An arginine projects from a helix of the acetyltransferase EpsM, just beyond a proline and a glycine. A nanobody is modelled against this stretch of the target.

Target sequence: MIIEFEGKTPRIHPTAWIAPTAVIIGDVEIGPDSSVFYGCVLRADVNAIRIGARTNIQDNSVLHVDGNAPCILGDDVTVGHMALVHGTTVGNGTLVGMKSTLLSRSVIGEGALIAAGAVVLEDMEIPDRALAAGVPAKIRRELSEEQSAGFIPHAGRYVELSKRHNAALGE

Starting nanobody: QLQLVESGGGLVQAGGSLRLSCTASGSYYDMGWFRQGPGKEREFVAVIFVSSGFTYYVDSVKGRFTISRDNAKNTLYLQMNSLKSEDTAVYYCAAATSPDSLQRYWGKGTRVTVSS

A model of the two together, with the target as the first chain:
Amino acid sequence: MIIEFEGKTPRIHPTAWIAPTAVIIGDVEIGPDSSVFYGCVLRADVNAIRIGARTNIQDNSVLHVDGNAPCILGDDVTVGHMALVHGTTVGNGTLVGMKSTLLSRSVIGEGALIAAGAVVLEDMEIPDRALAAGVPAKIRRELSEEQSAGFIPHAGRYVELSKRHNAALGE
Amino acid sequence: QLQLVESGGGLVQAGGSLRLSCTASGSYYDMGWFRQGPGKEREFVAVIFVSSGFTYYVDSVKGRFTISRDNAKNTLYLQMNSLKSEDTAVYYCAAATSPDSLQRYWGKGTRVTVSS
Repeated sequence: MIIEFEGKTPRIHPTAWIAPTAVIIGDVEIGPDSSVFYGCVLRADVNAIRIGARTNIQDNSVLHVDGNAPCILGDDVTVGHMALVHGTTVGNGTLVGMKSTLLSRSVIGEGALIAAGAVVLEDMEIPDRALAAGVPAKIRRELSEEQSAGFIPHAGRYVELSKRHNAALGE
Repeated sequence: QLQLVESGGGLVQAGGSLRLSCTASGSYYDMGWFRQGPGKEREFVAVIFVSSGFTYYVDSVKGRFTISRDNAKNTLYLQMNSLKSEDTAVYYCAAATSPDSLQRYWGKGTRVTVSS
């Protein structure tokens, strides 16, 4: 469901896929080959949501914003099931683990891994290729170049899968 | 244990073409190419998914590189056209054996040098 809010209508690239049960509201831009899976809510009512190319937002995740913090996801980002990404900037090729929470004004680097269930606090900065885990999240170690590089084709998996979901729904 | 063997690297002039090969010893879910240029981190280049044939490329090579596979030979190819000096790198074949795995099997790499 695509909803205009206060004169702002979501702008979704033609090659992106939005599940029938997803709700997308307001000042949202979604780049090519990106996907928003079932039950997601993307609500850009008090600031912008910007999603790059080939980024996937998995089932029942929520993207929201703060008045001073837009939600910005780069290219090839994976947001696992039931994650909350709230006013956060996420670098290219990062994997945001399922059930994690990223709070306002946090900044996540490129090729990073936010472990499942982690809580990244407001204003926290996670470097490139960092593994962050826990409640509250702490930087645990640096990922190898191979581990981080592999997140790109992992996001590509969801580009492929979203095309198959679109076909199964009888476009 | 999946084993990957790359071949086909070499020296080529800018604007030229080169074809890389990677032979796999067993089954995989996806297989692709990564590269590491001088002083740079390893980066994704292209991947192909076995069951669907879907391909995916980094923007910098789109339209110039073509990934393909020969199922009978269990071999992956990278056709590189319109090569540029920035394509100079060691090219690695890598494969995942399941859709949920974050682990990849890696070849030893093959060097590509693009001269001006």

All structures and effects here come from computation, not from experiment. Each variant is compared with the parent sequence, the best design up to that point, and changes are always in the binder.

Binder F54 rests against target V159 and E160. Before F54N goes on an order sheet, does it hurt binding?

Yes, predicted binding suffers badly. The variant has no reliable modelled placement, so its contacts cannot be read. Small, polar asparagine may be a poor substitute for the ring's broad surface.

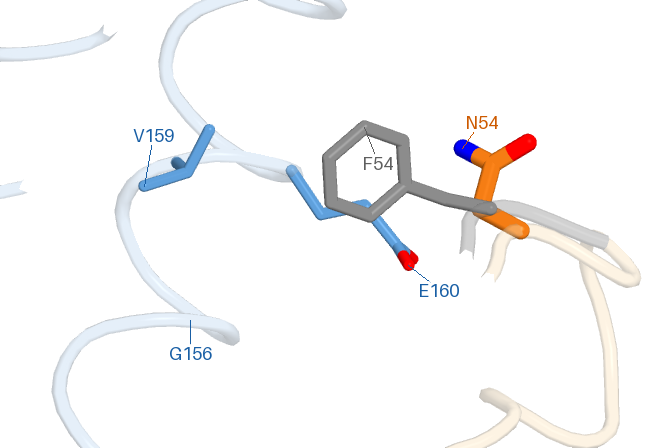
F54N near target G156, V159 and E160, with the old side chain gray, the new one orange and target residues blue. Here and below, any dashes link polar atoms that lie close in one sampled model; some don't hold up in repeat predictions, and the text doesn't count them.

Binder F49 lies over target G156 and R157. Is the F49N variant a poorer binder than the parent sequence?

Yes, it is predicted to be poorer. N49 only grazes target E160, and binder S52 stops packing there. Binder D30 gains a salt bridge to target R157, but binder R104 now brings a like charge near that arginine. Removing the ring probably leaves the helix less well covered.

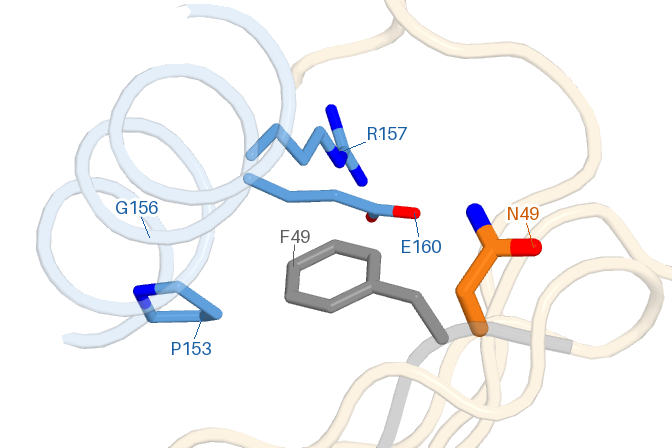
F49N beside target P153, G156, R157 and E160.

Does F49W, enlarging that same ring over target G156 and R157, make a stronger binder?

No, the prediction is a weaker one. No dependable pose emerges, though tryptophan may be too bulky for the space.

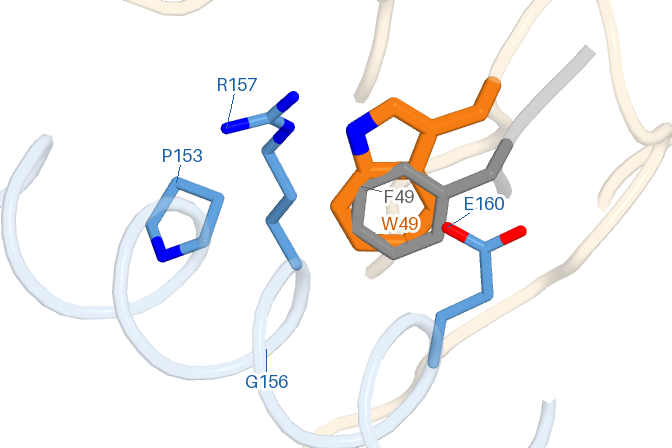
F49W beside target P153, G156, R157 and E160.

Binder Y56 hydrogen-bonds to target R54 and D76 and leans on R54, I152 and G156, while binder R104 touches target P153. How does binding shift, if at all, with Y56E+R104M?

Predicted binding shifts downward. E56 forms a salt bridge with target R54 but sits near the negative D76. M104 meets target G150 and P153, while binder F34, F44 and V47 lose packing on that patch. Charge repulsion and lost packing are plausible causes, but neither change is isolated.

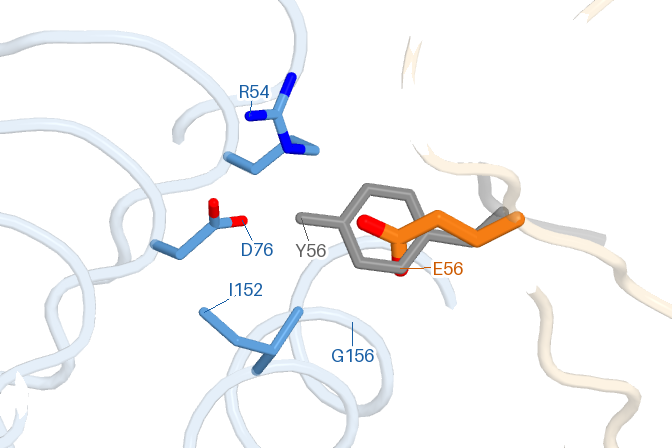
Y56E beside target R54, D76, I152 and G156.

Would R104F, replacing the binder arginine that touches target P153, hurt binding?

Yes, computed binding suffers greatly. The complex cannot be modelled with confidence, leaving no contacts to explain the loss.

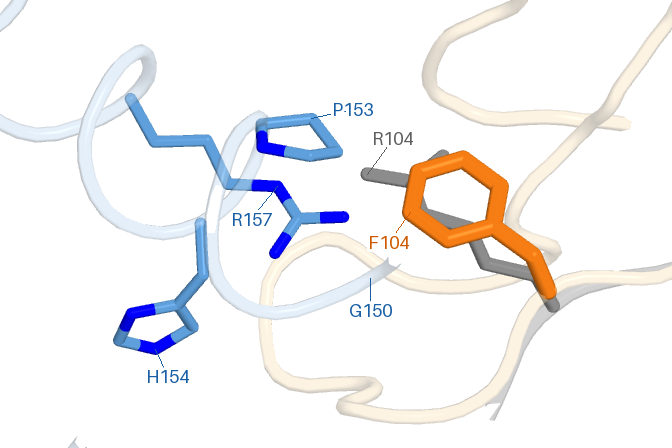
R104F beside target G150, P153, H154 and R157.

F49Y adds a hydroxyl to the ring over target G156 and R157. Is this variant a poorer binder than the parent sequence?

No, it is predicted to be better, and F49Y is carried forward. Y49 keeps the packing and hydrogen-bonds to the backbone of target P153 and R157. Tyrosine seems to offer a polar anchor while preserving a fit that asparagine and tryptophan cannot match.

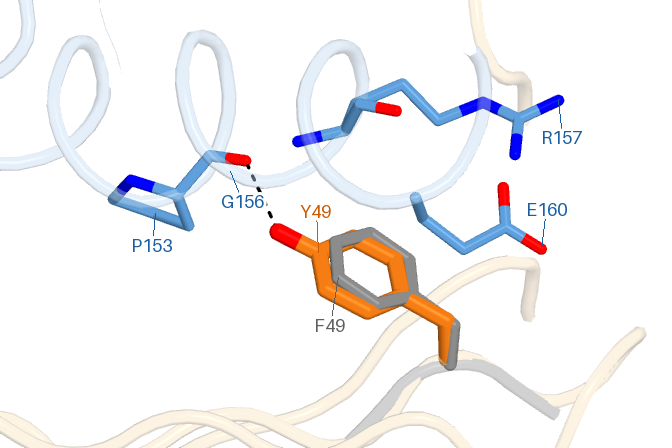
F49Y beside target P153, G156, R157 and E160.

Binder Q103 has no lasting contact with the target. Is the Q103N variant a stronger binder?

No, it is expected to bind about as well, and the change is not kept. N103 merely brushes target Q147, so shortening this amide probably matters little.

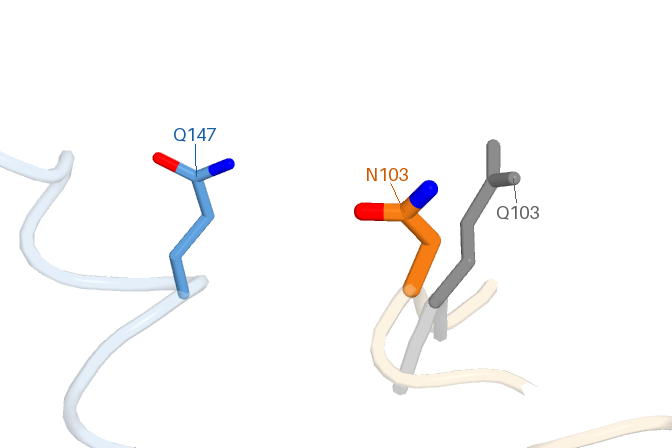
Q103N beside target Q147.

Can you tell me how binding shifts when F54T replaces the ring against target V159 and E160?

It shifts downward in the prediction. T54 hydrogen-bonds to target E160, but the ring's packing disappears, and binder S52 and Y56 lose some of theirs. The new bond apparently cannot repay the lost surface.

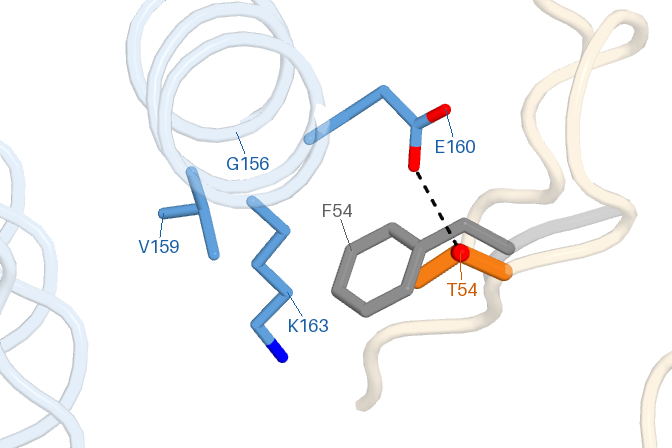
F54T beside target G156, V159, E160 and K163.

Before ordering F54W, which enlarges the ring against target V159 and E160, should I expect it to hurt binding?

No, it is predicted to help, and it joins the parent sequence. W54 keeps both neighbours and also reaches target G156. Glycine has no side chain, so it likely leaves room for a broad ring against the helix. A need for surface also fits the losses with asparagine and threonine.

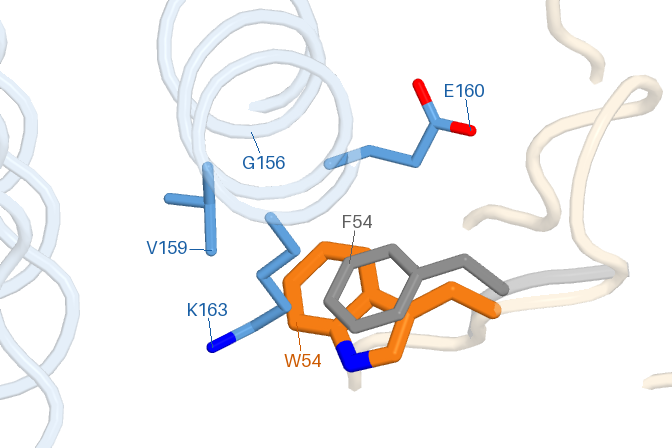
F54W beside target G156, V159, E160 and K163.

Binder Y56 now rests on target R54 and hydrogen-bonds to it. Is the Y56D variant a poorer binder than the parent sequence?

Yes, it is computed to be far poorer. Like glutamate earlier, D56 pairs with target R54 but lies close to D76. A neutral ring probably suits these mixed charges better than an acid does.

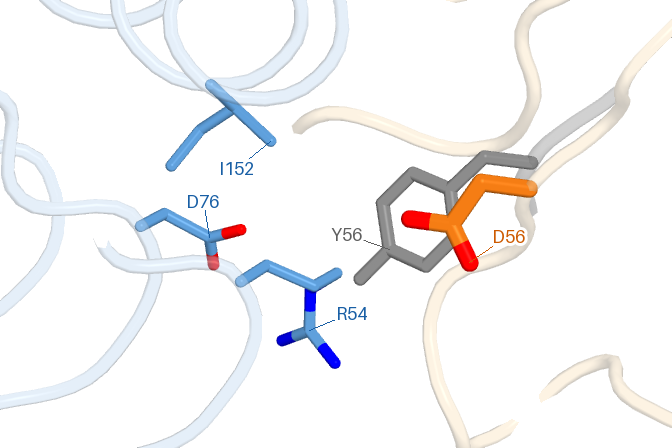
Y56D beside target R54, D76 and I152.

Binder A96 hardly reaches target R157, and binder L102 sits against target L95 and H154. Is A96D+L102W a stronger binder?

No, it is predicted to be much weaker. D96 makes a salt bridge with target R157, W102 contacts target L95, L113 and F151, and binder S51 loses its hydrogen bond to target E160. These contacts do not explain so large a drop. Burying a charge or crowding in a large ring could be costly, but the changes are not separated.

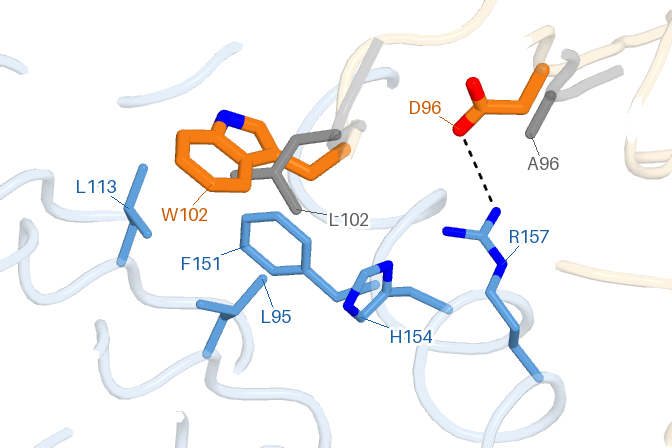
A96D+L102W beside target L95, L113, F151, H154 and R157.

Binder Y49 bonds to the target backbone at P153 and R157 and covers G156, R157 and E160. Which way, if any, does binding move with Y49T?

Modelled binding falls steeply. T49 retains only the contact with target E160, and binder S51 and L102 also lose interactions. Threonine is presumably too short to stand in for tyrosine's ring and hydroxyl.

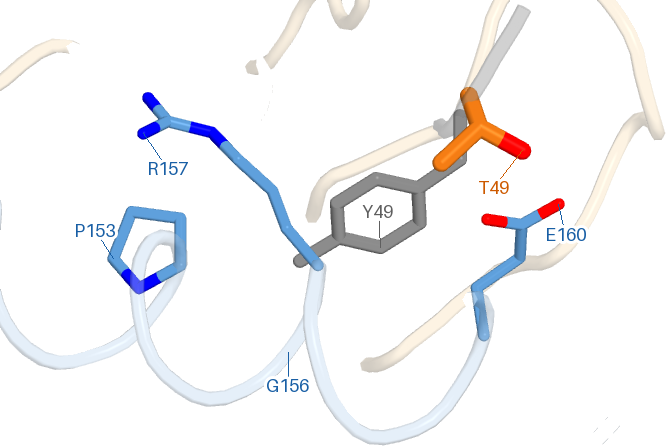
Y49T beside target P153, G156, R157 and E160.

Binder V47 presses against target P153. Does V47I harm binding?

Yes, predicted binding suffers severely. I47 touches the same proline, so the contacts give no explanation. The space may be too snug for an extra carbon.

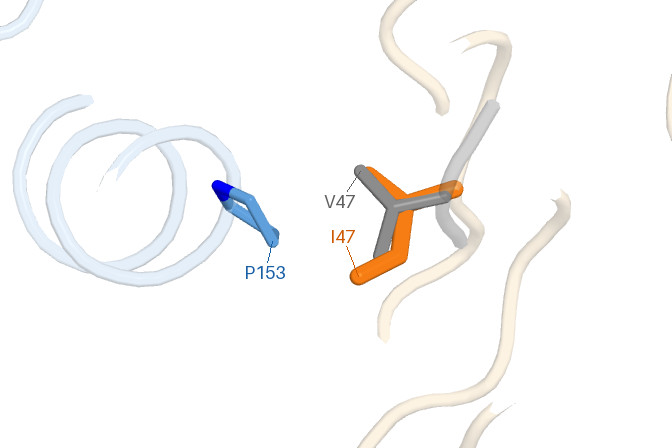
V47I beside target P153.

Binder R104 touches target P153 and lies near the similarly charged R157. Is R104L a poorer binder than the parent sequence?

No, it is predicted to be equivalent, and arginine stays. L104 meets target G150, and binder Y29 gains a hydrogen bond to target E160, but binder F34, V47 and P99 lose contacts. Relief from repulsion may roughly offset those losses.

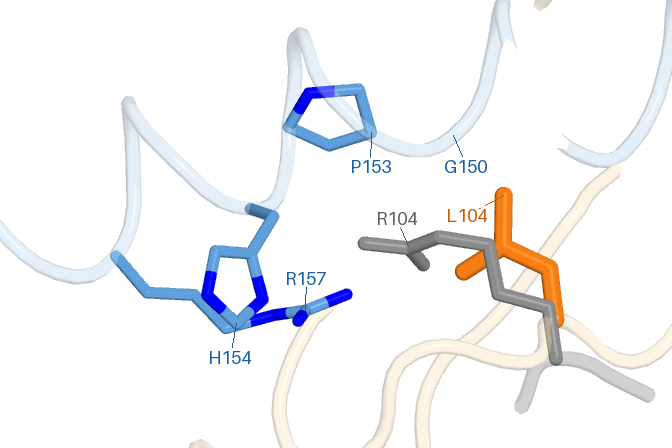
R104L beside target G150, P153, H154 and R157.

Binder P99 hydrogen-bonds through its backbone to target R157. Is the P99I variant a stronger binder?

Yes, it is predicted to be stronger, and the change is kept. I99 preserves that bond and nestles against target R157, Y158 and L161. Binder R104 gains a hydrogen bond to the backbone of target G150, while binder S51 and L102 lose contacts. The added nonpolar packing probably outweighs what is lost.

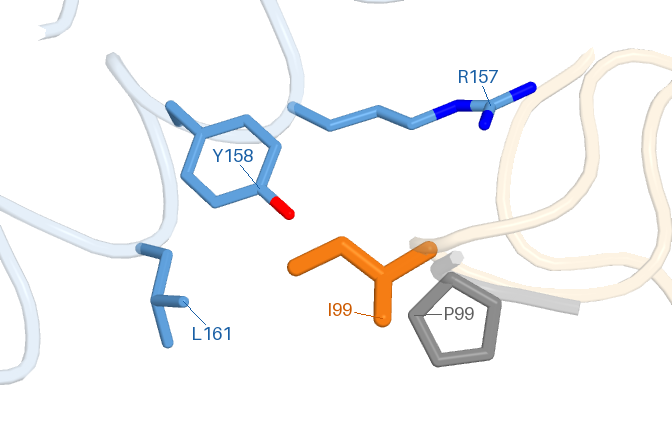
P99I beside target R157, Y158 and L161.

Binder M31 makes no persistent target contact, while binder R104 bonds to target G150, rests on G150 and P153, and remains near R157. How does binding shift, if at all, with M31I+R104Y?

Predicted binding shifts upward, and both changes are carried forward. I31 also lacks a persistent contact. Y104 keeps the packing and hydrogen-bonds to target R157, and the backbones of binder S52 and S101 gain bonds to target E160 and H154, respectively. Replacing repulsion with a hydrogen bond, which phenylalanine and leucine side chains cannot make, may help, but neither change can be credited alone.

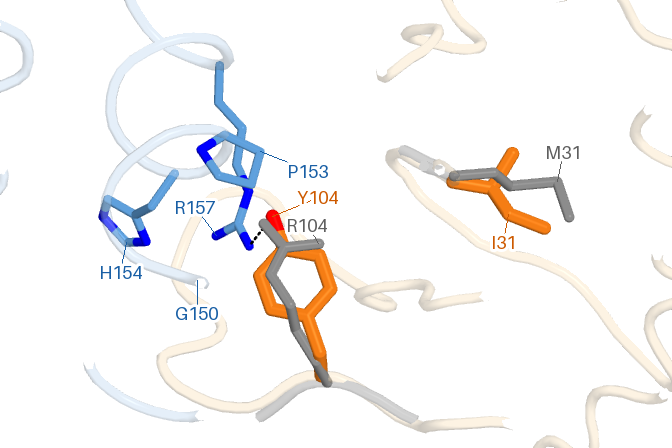
M31I+R104Y with target G150, P153, H154 and R157.

Which design comes out best overall?

It carries M31I+F49Y+F54W+P99I+R104Y. Its interface is confidently modelled, and it is predicted to bind far better than the starting nanobody.

Final sequence: QLQLVESGGGLVQAGGSLRLSCTASGSYYDIGWFRQGPGKEREFVAVIYVSSGWTYYVDSVKGRFTISRDNAKNTLYLQMNSLKSEDTAVYYCAAATSIDSLQYYWGKGTRVTVSS

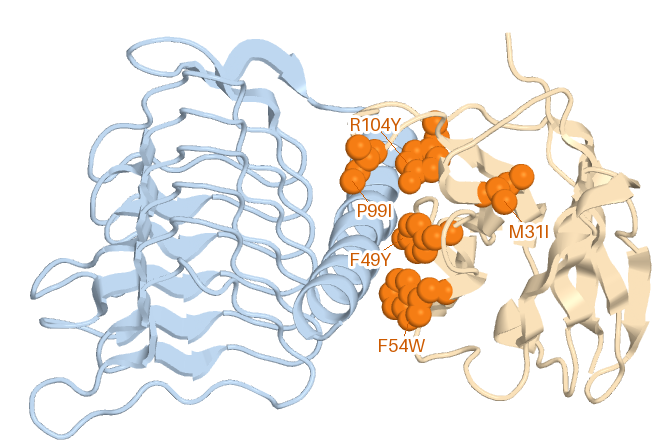
The whole final complex, with the target pale blue, the binder pale orange and side chains that differ from the start as orange spheres.

What does this target want from a binder?

The predictions favor close coverage of the target helix from G150 to L161, with hydrogen bonds around R157. On the binder, that means tyrosine at 49 to reach the helix backbone, tryptophan at 54 to span target G156, V159 and E160, and nonpolar isoleucine at 99 against target Y158 and L161. They also favor keeping binder V47 against target P153 and binder Y56 against target R54. Tyrosine at binder 104 is supported only together with isoleucine at 31.

The predictions argue against small polar residues at binder 49 or 54, extra bulk as in V47I or F49W, an acid at 56, phenylalanine at 104, and the A96D+L102W pair. On this surface, they favor polar contacts that add to well-fitted packing over those that replace it.